Interviewer: What is the target, and what is meant to bind it?

Designer: The target is a cupin domain-containing protein, possibly just one domain of it, and the binder is a nanobody of 112 residues. All structures here are predicted, and every outcome is computed from their interfaces, not measured.

Interviewer: Here are the sequences, each numbered straight through from its first residue, with no antibody numbering scheme.

Target: MIKIEEMSEGPLVKDLKALAEFAQDAIVSKVFLDRPAVNMTLFCMSRGQSLSEHTASKPAAIHVLQGRGVIHLGEEKYDATAGTWVYMPKDQRHAIDAAEDMVFLLTLFKQG

Starting nanobody: EVQLVESGGGLVQAGGSLRLSCVASGIDIGSSYLAWYRQPPGNERDWVATIYKDDISYADSVKGRFTVSRDNAKNTLYLQMNSLEPEDTATYYCWDIFDGIWGQGTLVTVSS

In silico complex, binder last:
């Protein structure tokens, strides 16, 4: 069961390796931080899964922690591996295909 | 602007049923990554269920009793809750994962 630290304004330390979980032929997402300025979610996409093209109402960053896939930004596509970091402004069209079991961190910037 | 508005909460006896609604604006729920969470009194928010495209997953504590569905024409996400137990007492929230937006919540109280 995933718990969100809604009532805390203090520092937070998390072991993302321990938080990561995969489900067969599925995407698992876990919100581990939600504060007024920022939301952070860990995504674990099993090989072959896709997040279809969409936009977000907030600027965001994707940081690939493990595995490999393809990140689409509008009409452009980019190979993504551990260490790949992407900034997306508000309303940027994007999609993600997991070529391997893939872990990435999604950060949403809620203020600005 | 993305908004989510929950409704349908109330007081129900153990063993009873309720259907919660989450009406969305500013997004298309058919292509969105949405979830139900609940916050028991004095506790943090716990994951209940997630829907993305045709993939629906449930927390073990609600499997077989709760059902997620949506009506794309009404842009509304539903949570059908059956066989309710006092432990299901909580404020229920819908959550837009891509946009990092919570609804305001709807209170469900299950009396023994």
């Amino acid at each position: 069961m995933i718990k969100i630290e809604e009532m805390s304004e203090g520092p937070l330390v998390k072991d993302l390796k321990a938080l990561a979980e995969f489900a067969q032929d599925a995407i698992v997402s876990k919100v581990f931080l939600d504060r007024p300025a920022v939301n952070m979610t860990l995504f674990c996409m099993s090989r072959g899964q896709s997040l279809s093209e969409h936009t977000a109402s907030k600027p965001a960053a994707i940081h690939v922690l493990q595995g490999r896939g393809v990140i689409h930004l509008g009409e452009e596509k980019y190979d993504a591996t551990a260490g790949t970091w992407v900034y997306m402004p508000k309303d940027q069209r994007h999609a993600i295909d997991a070529a391997e079991d893939m872990v990435f961190l999604l950060t949403l910037f809620k203020q600005g | 602007e993305v908004q989510l508005v929950e409704s349908g909460g109330g007081l129900v006896q153990a063993g009873g049923s309720l259907r919660l609604s989450c009406v969305a604006s500013g997004i298309d729920i058919g292509s969105s990554y949405l979830a139900w969470y609940r916050q028991p009194p004095g506790n943090e928010r716990d994951w209940v269920a997630t829907i993305y495209k045709d993939d629906i997953s449930y927390a073990d504590s609600v499997k077989g009793r709760f059902t997620v569905s949506r009506d794309n024409a009404k842009n509304t996400l539903y949570l059908q809750m059956n066989s309710l137990e006092p432990e299901d007492t909580a404020t229920y929230y819908c959550w837009d994962i891509f946009d990092g937006i919570w609804g305001q919540g709807t209170l469900v109280t299950v009396s023994s």

Where does the nanobody sit?

Designer: Across several strands and their adjoining loops. Its CDR1 and CDR2 meet the target's Ile27, Phe43 and Leu51, while CDR3 stretches from the target's Val31 and Asn39 to the loop holding His54 and Ser57. Framework residues reach the target's N-terminus. Each trial edits the baseline, meaning the best design so far.

Interviewer: Trial 1 pairs Lys53Thr in CDR2 with Asp99Val in CDR3. What happens?

Designer: A large predicted loss. In the baseline, Lys53 hydrogen-bonds to the target's Ser52, and Asp99 to both the side chain and backbone of its Ser57. Threonine is much shorter than lysine, and valine has no polar side chain. The variant has no reliable pose, and the effects of the two edits can't be separated.

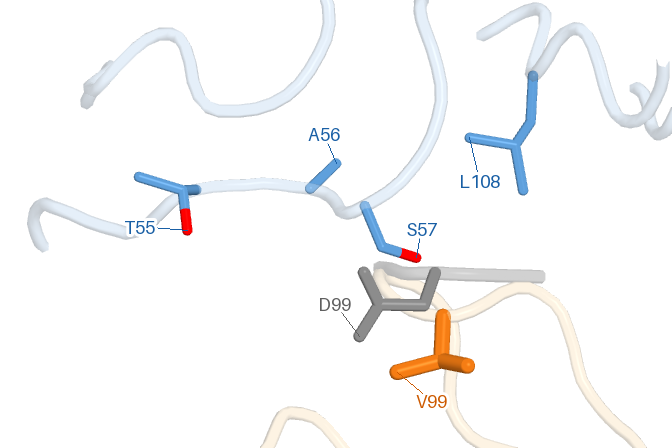
Asp99Val near the target's Thr55, Ala56 and Ser57, with the old side chain gray, the new one orange and target residues blue. In every panel, a dashed line is a polar contact in that particular model; the text counts only contacts that most of the models share.

Interviewer: Trial 2 makes Phe98Ser and Asp99Gly, both in CDR3.

Designer: Predicted binding is far weaker. The ring of Phe98 normally lies against the target's Leu51 and His54. Serine offers little of that surface, and glycine removes the carboxylate next door. The binder can't be placed with confidence, and either edit or both could be responsible.

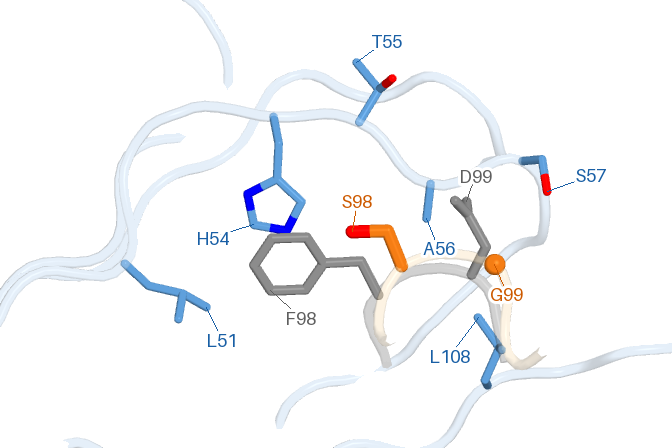
Phe98Ser and Asp99Gly beside the target's Leu51, His54 and Ser57.

Interviewer: What does Ile101Asn, also in CDR3, do in trial 3?

Designer: It brings a predicted gain and joins the baseline. Old and new side chains alike only graze the target's Lys58, so the direct contact doesn't explain it. Elsewhere, the binder's Asp99 gains a salt bridge to Lys58, while its Arg45 loses both packing and a salt bridge with the target's Glu6. A polar residue here may help CDR3 settle beside the lysine.

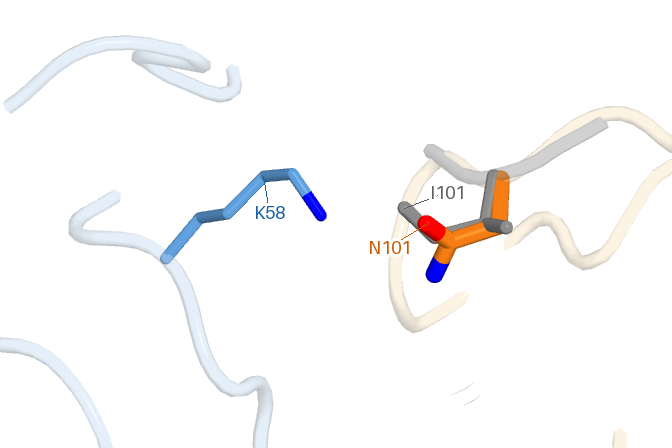
Ile101Asn next to the target's Lys58.

Interviewer: Trial 4 is Phe98Val alone.

Designer: The predicted loss is large. The packing against the target's Leu51 and His54 disappears, leaving Val98 with a backbone-to-backbone hydrogen bond to its Ser57. The pose shifts and new contacts form, including a salt bridge from the binder's Glu44 to the target's Lys14. But the binder's Trp95 leaves Asn39, and its Asp99 lets go of Lys58. Valine is probably too short to stand in for the ring.

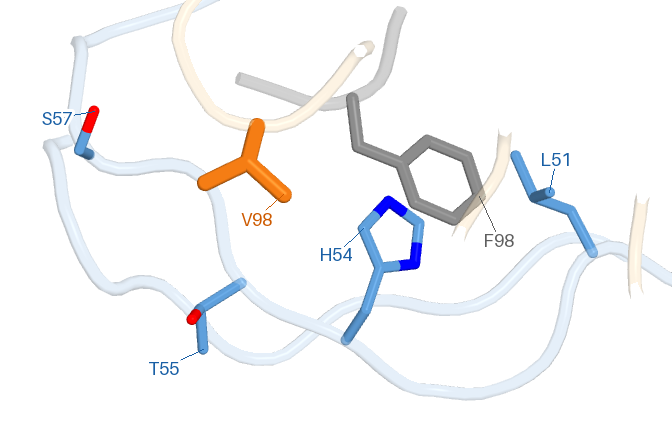
Phe98Val with the target's Leu51, His54 and Ser57.

Interviewer: And Trp95Gln with Phe98Asn, in trial 5?

Designer: Much weaker predicted binding, with no trustworthy pose. Trp95, at the start of CDR3, rests on the target's Val31 and Asn39, and Phe98 on its Leu51 and His54. Both broad aromatic surfaces give way to smaller polar amides, so this says little about position 95 by itself.

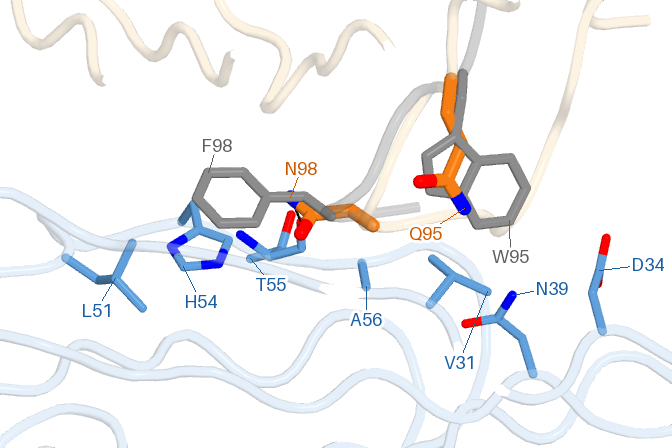
Trp95Gln and Phe98Asn among the target's Val31, Asn39, Leu51 and His54.

Interviewer: Trial 6 moves to CDR1 with Tyr33Phe.

Designer: Predicted binding is essentially unchanged, and the baseline keeps tyrosine. Removing the hydroxyl costs a hydrogen bond to the target's Ser29, but the ring still sits against its Ile27, Phe43 and Leu51. That suggests the hydrophobic packing is what this position contributes.

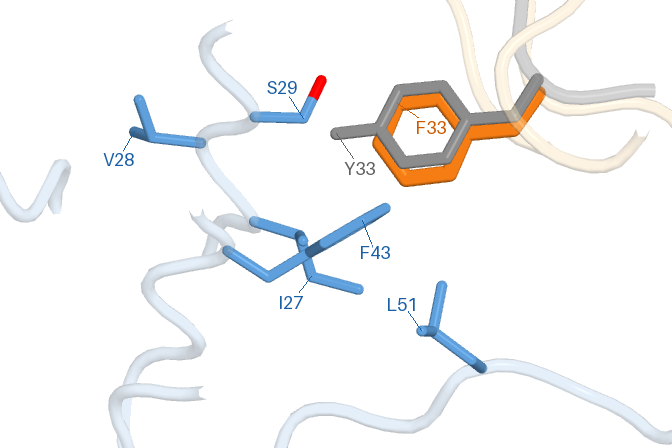
Tyr33Phe with the target's Ile27, Ser29, Phe43 and Leu51.

Interviewer: How about Asp55Ser, in CDR2, for trial 7?

Designer: There is no clear predicted change, so the edit isn't kept. Asp55 brushes the target's Gln49, and serine brushes its Asp25 and Ala26 instead. Neither makes a firm contact here, which fits the indifference to losing the charge.

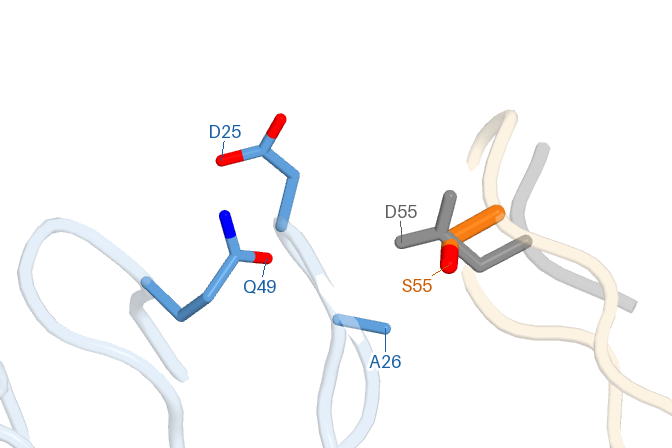
Asp55Ser near the target's Asp25, Ala26 and Gln49.

Interviewer: Trial 8 adds a methyl group to CDR3 with Gly100Ala.

Designer: That gives a predicted loss. Glycine lies at the fringe of the target's Lys58 and Leu108, whereas alanine packs against its Asn39 and Leu108. The added contact doesn't account for the decline. Perhaps the methyl crowds the site, or the loop needs a backbone shape that glycine adopts more easily.

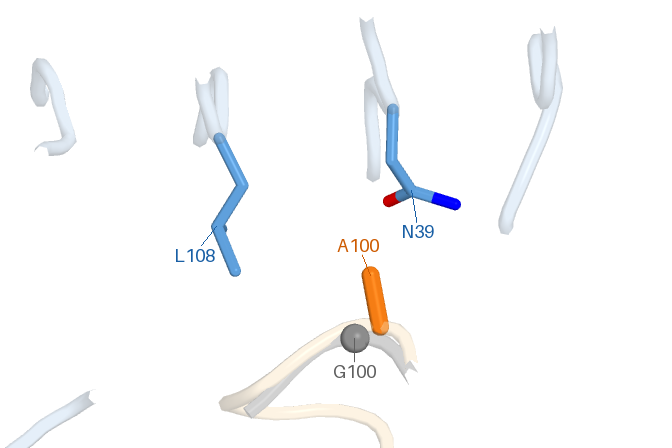
Gly100Ala beside the target's Asn39 and Leu108.

Interviewer: What comes of Tyr52Met, in CDR2, in trial 9?

Designer: Binding is predicted to be weaker. Tyr52 leans on the target's Leu51 and hydrogen-bonds to the backbone of its Ser52. Methionine reaches Ile27, Phe43 and Leu51 but lacks that bond, and the pose moves. The binder's Tyr33 takes up the Ser52 backbone and its Tyr37 gains contacts, yet Tyr33 leaves Ile27, Lys53 loses its bond to Ser52, and Asp99 loses its salt bridge. Tyrosine may help hold the binder in register.

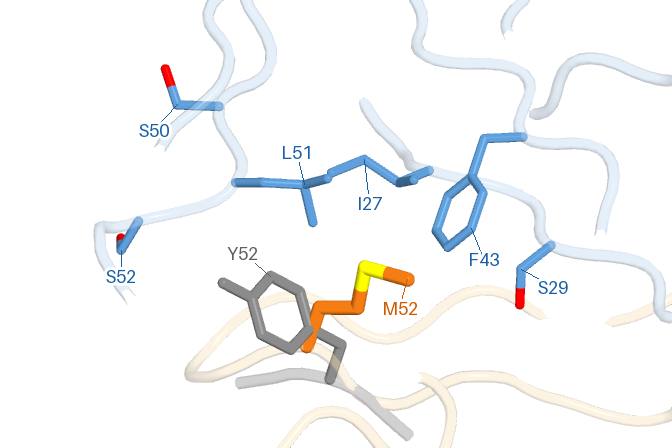
Tyr52Met with the target's Ile27, Phe43, Leu51 and Ser52.

Interviewer: Trial 10 tries Asp99His by itself.

Designer: The result is a large predicted loss. Asp99 hydrogen-bonds to the target's Ser57 and, through its own backbone, to Lys58, with which it also forms a salt bridge. With histidine, no dependable pose emerges. A bulkier, mostly neutral ring presumably can't replace a compact carboxylate against this loop.

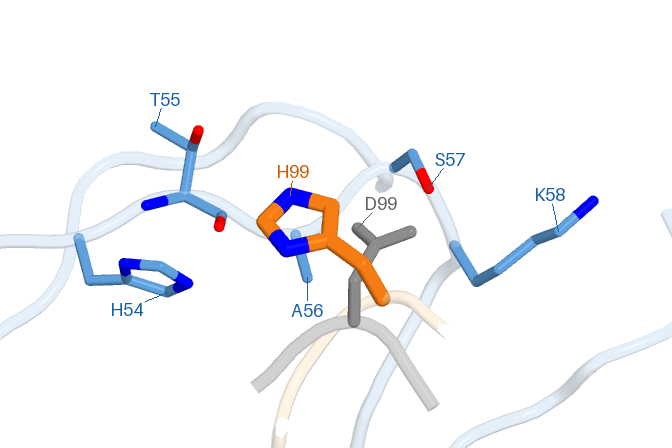
Asp99His by the target's Ala56, Ser57 and Lys58.

Interviewer: And Phe98Met in trial 11?

Designer: Predicted binding weakens sharply, and the binder's placement becomes uncertain. Methionine is hydrophobic and fairly large, but it is a flexible chain. Taken with valine, this suggests that the target's Leu51 and His54 favor a flat aromatic ring, and that hydrophobicity alone is not enough.

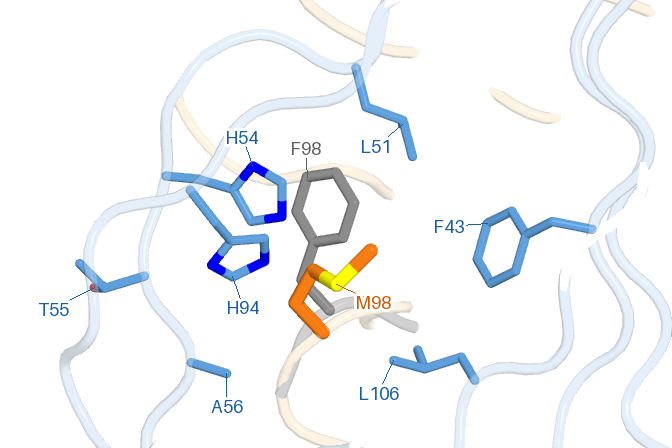
Phe98Met near the target's Phe43, Leu51 and His54.

Interviewer: Trial 12 changes its CDR3 neighbor, with Ile97Trp.

Designer: It produces a large predicted loss. Ile97 fits against the target's Phe43, while the tryptophan variant finds no convincing pose. There are no new contacts to inspect, but the indole may simply be too big for the space.

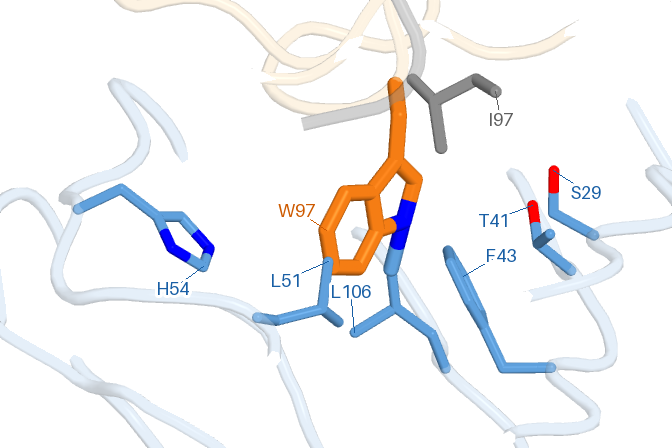
Ile97Trp with the target's Ser29, Thr41 and Phe43.

Interviewer: Trial 13 combines Tyr33Phe with Ser57Ala, at the binder's own position 57 in CDR2.

Designer: A large predicted gain, and both edits enter the baseline. Phe33 keeps its packing on the target's Ile27, Phe43 and Leu51, and now rests against Ser29 instead of hydrogen-bonding to it. The binder's Ser57 has no steady contact, whereas alanine lightly meets the target's Ala23, Ala26 and Val28. The binder's Trp47 also gains packing on Val28 and Lys30, and its Asp55 on Asp25.

Since Tyr33Phe alone is neutral on the same baseline, the gain points to Ser57Ala, either by itself or in concert with Phe33. A small nonpolar side chain may let this flank sit closer to those nonpolar target residues.

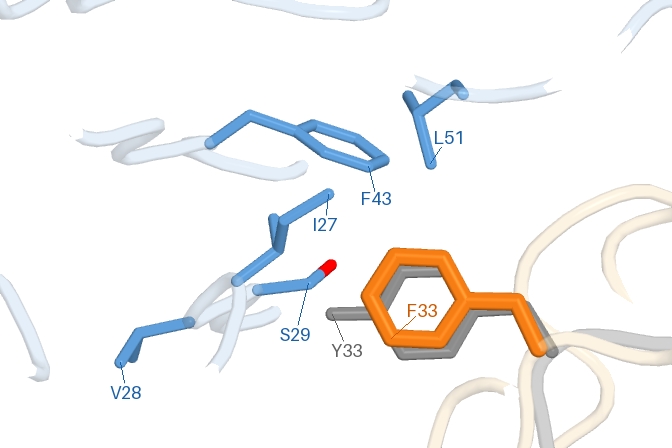
Tyr33Phe against the target's Ile27, Ser29, Phe43 and Leu51.

Interviewer: Trial 14 is Ile56Tyr, next door in CDR2.

Designer: Predicted binding is weaker. Isoleucine and tyrosine each make only glancing contact with the target's Ala26, so the contacts leave this loss unexplained.

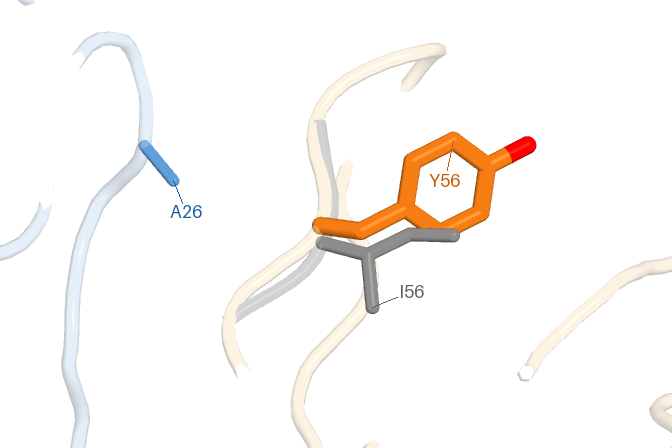
Ile56Tyr near the target's Ala26.

Interviewer: In trial 15, Ile97Leu comes with Asp99Asn.

Designer: Together they give a predicted loss. Ile97 touches the target's Ser29 and Phe43, while leucine keeps Phe43 and trades Ser29 for Thr41 and Leu106. Asn99 retains hydrogen bonds with the target's Ser57 side chain and with Lys58, but loses the bond to the Ser57 backbone, along with the negative charge. Either edit could carry the cost.

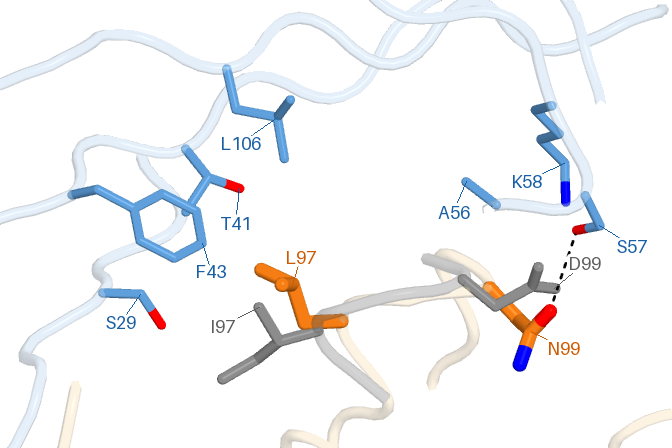
Ile97Leu and Asp99Asn with the target's Thr41, Phe43, Ser57, Lys58 and Leu106.

Interviewer: What about Ile97Gln in trial 16?

Designer: Predicted binding is stronger, and this becomes the baseline. Isoleucine only packs against the target's Ser29 and Phe43. Glutamine keeps the Phe43 contact, adds packing on Thr41, and hydrogen-bonds to Ser29 and Thr41. The spot seems to suit a slim side chain whose polar tip can pair with those hydroxyls.

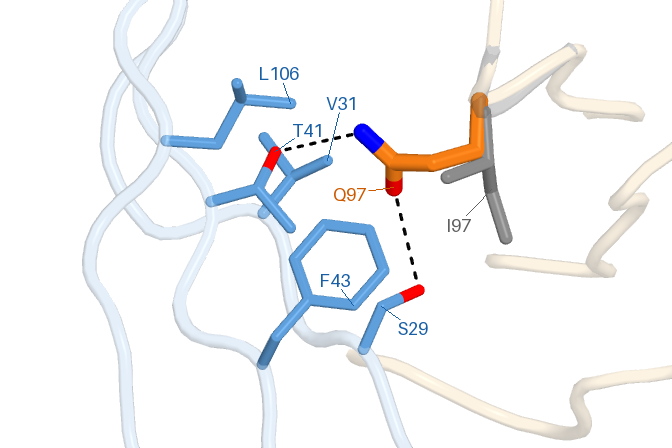
Ile97Gln with the target's Ser29, Thr41 and Phe43.

Interviewer: Which design comes out best overall?

Designer: That one, carrying Tyr33Phe, Ser57Ala, Ile97Gln and Ile101Asn. Its interface is confidently modelled, and its predicted binding is far stronger than the starting nanobody's.

Final nanobody: EVQLVESGGGLVQAGGSLRLSCVASGIDIGSSFLAWYRQPPGNERDWVATIYKDDIAYADSVKGRFTVSRDNAKNTLYLQMNSLEPEDTATYYCWDQFDGNWGQGTLVTVSS

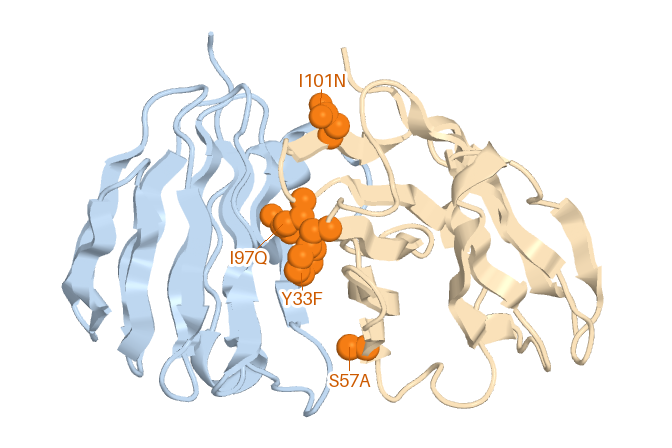
The whole final complex, with the target pale blue, the binder pale orange and the side chains that differ from the start as orange spheres.

Interviewer: So what does this target want from a binder?

Designer: The predictions favor an aromatic core with well-placed polar groups around it. The binder's Phe98 covers the target's Leu51 and His54, its Phe33 covers Ile27, Phe43 and Leu51, and its Tyr52 supplies both a ring for Leu51 and a hydrogen bond to Ser52. They favor aspartate at 99 for the target's Ser57 loop, and glutamine at 97 for its Ser29 and Thr41. At the edges, they prefer alanine at 57, glycine at 100 and asparagine at 101.

The binder's Trp95 and Lys53, and framework residues such as Tyr37, Trp47 and Trp102, also make contacts in the final model, though none is tested alone. The predictions argue against losing the ring at 98, replacing Asp99 or Tyr52, and adding bulk at 56 or 100 or a large ring at 97. Extra hydrophobic contact is not reliably a predicted gain here.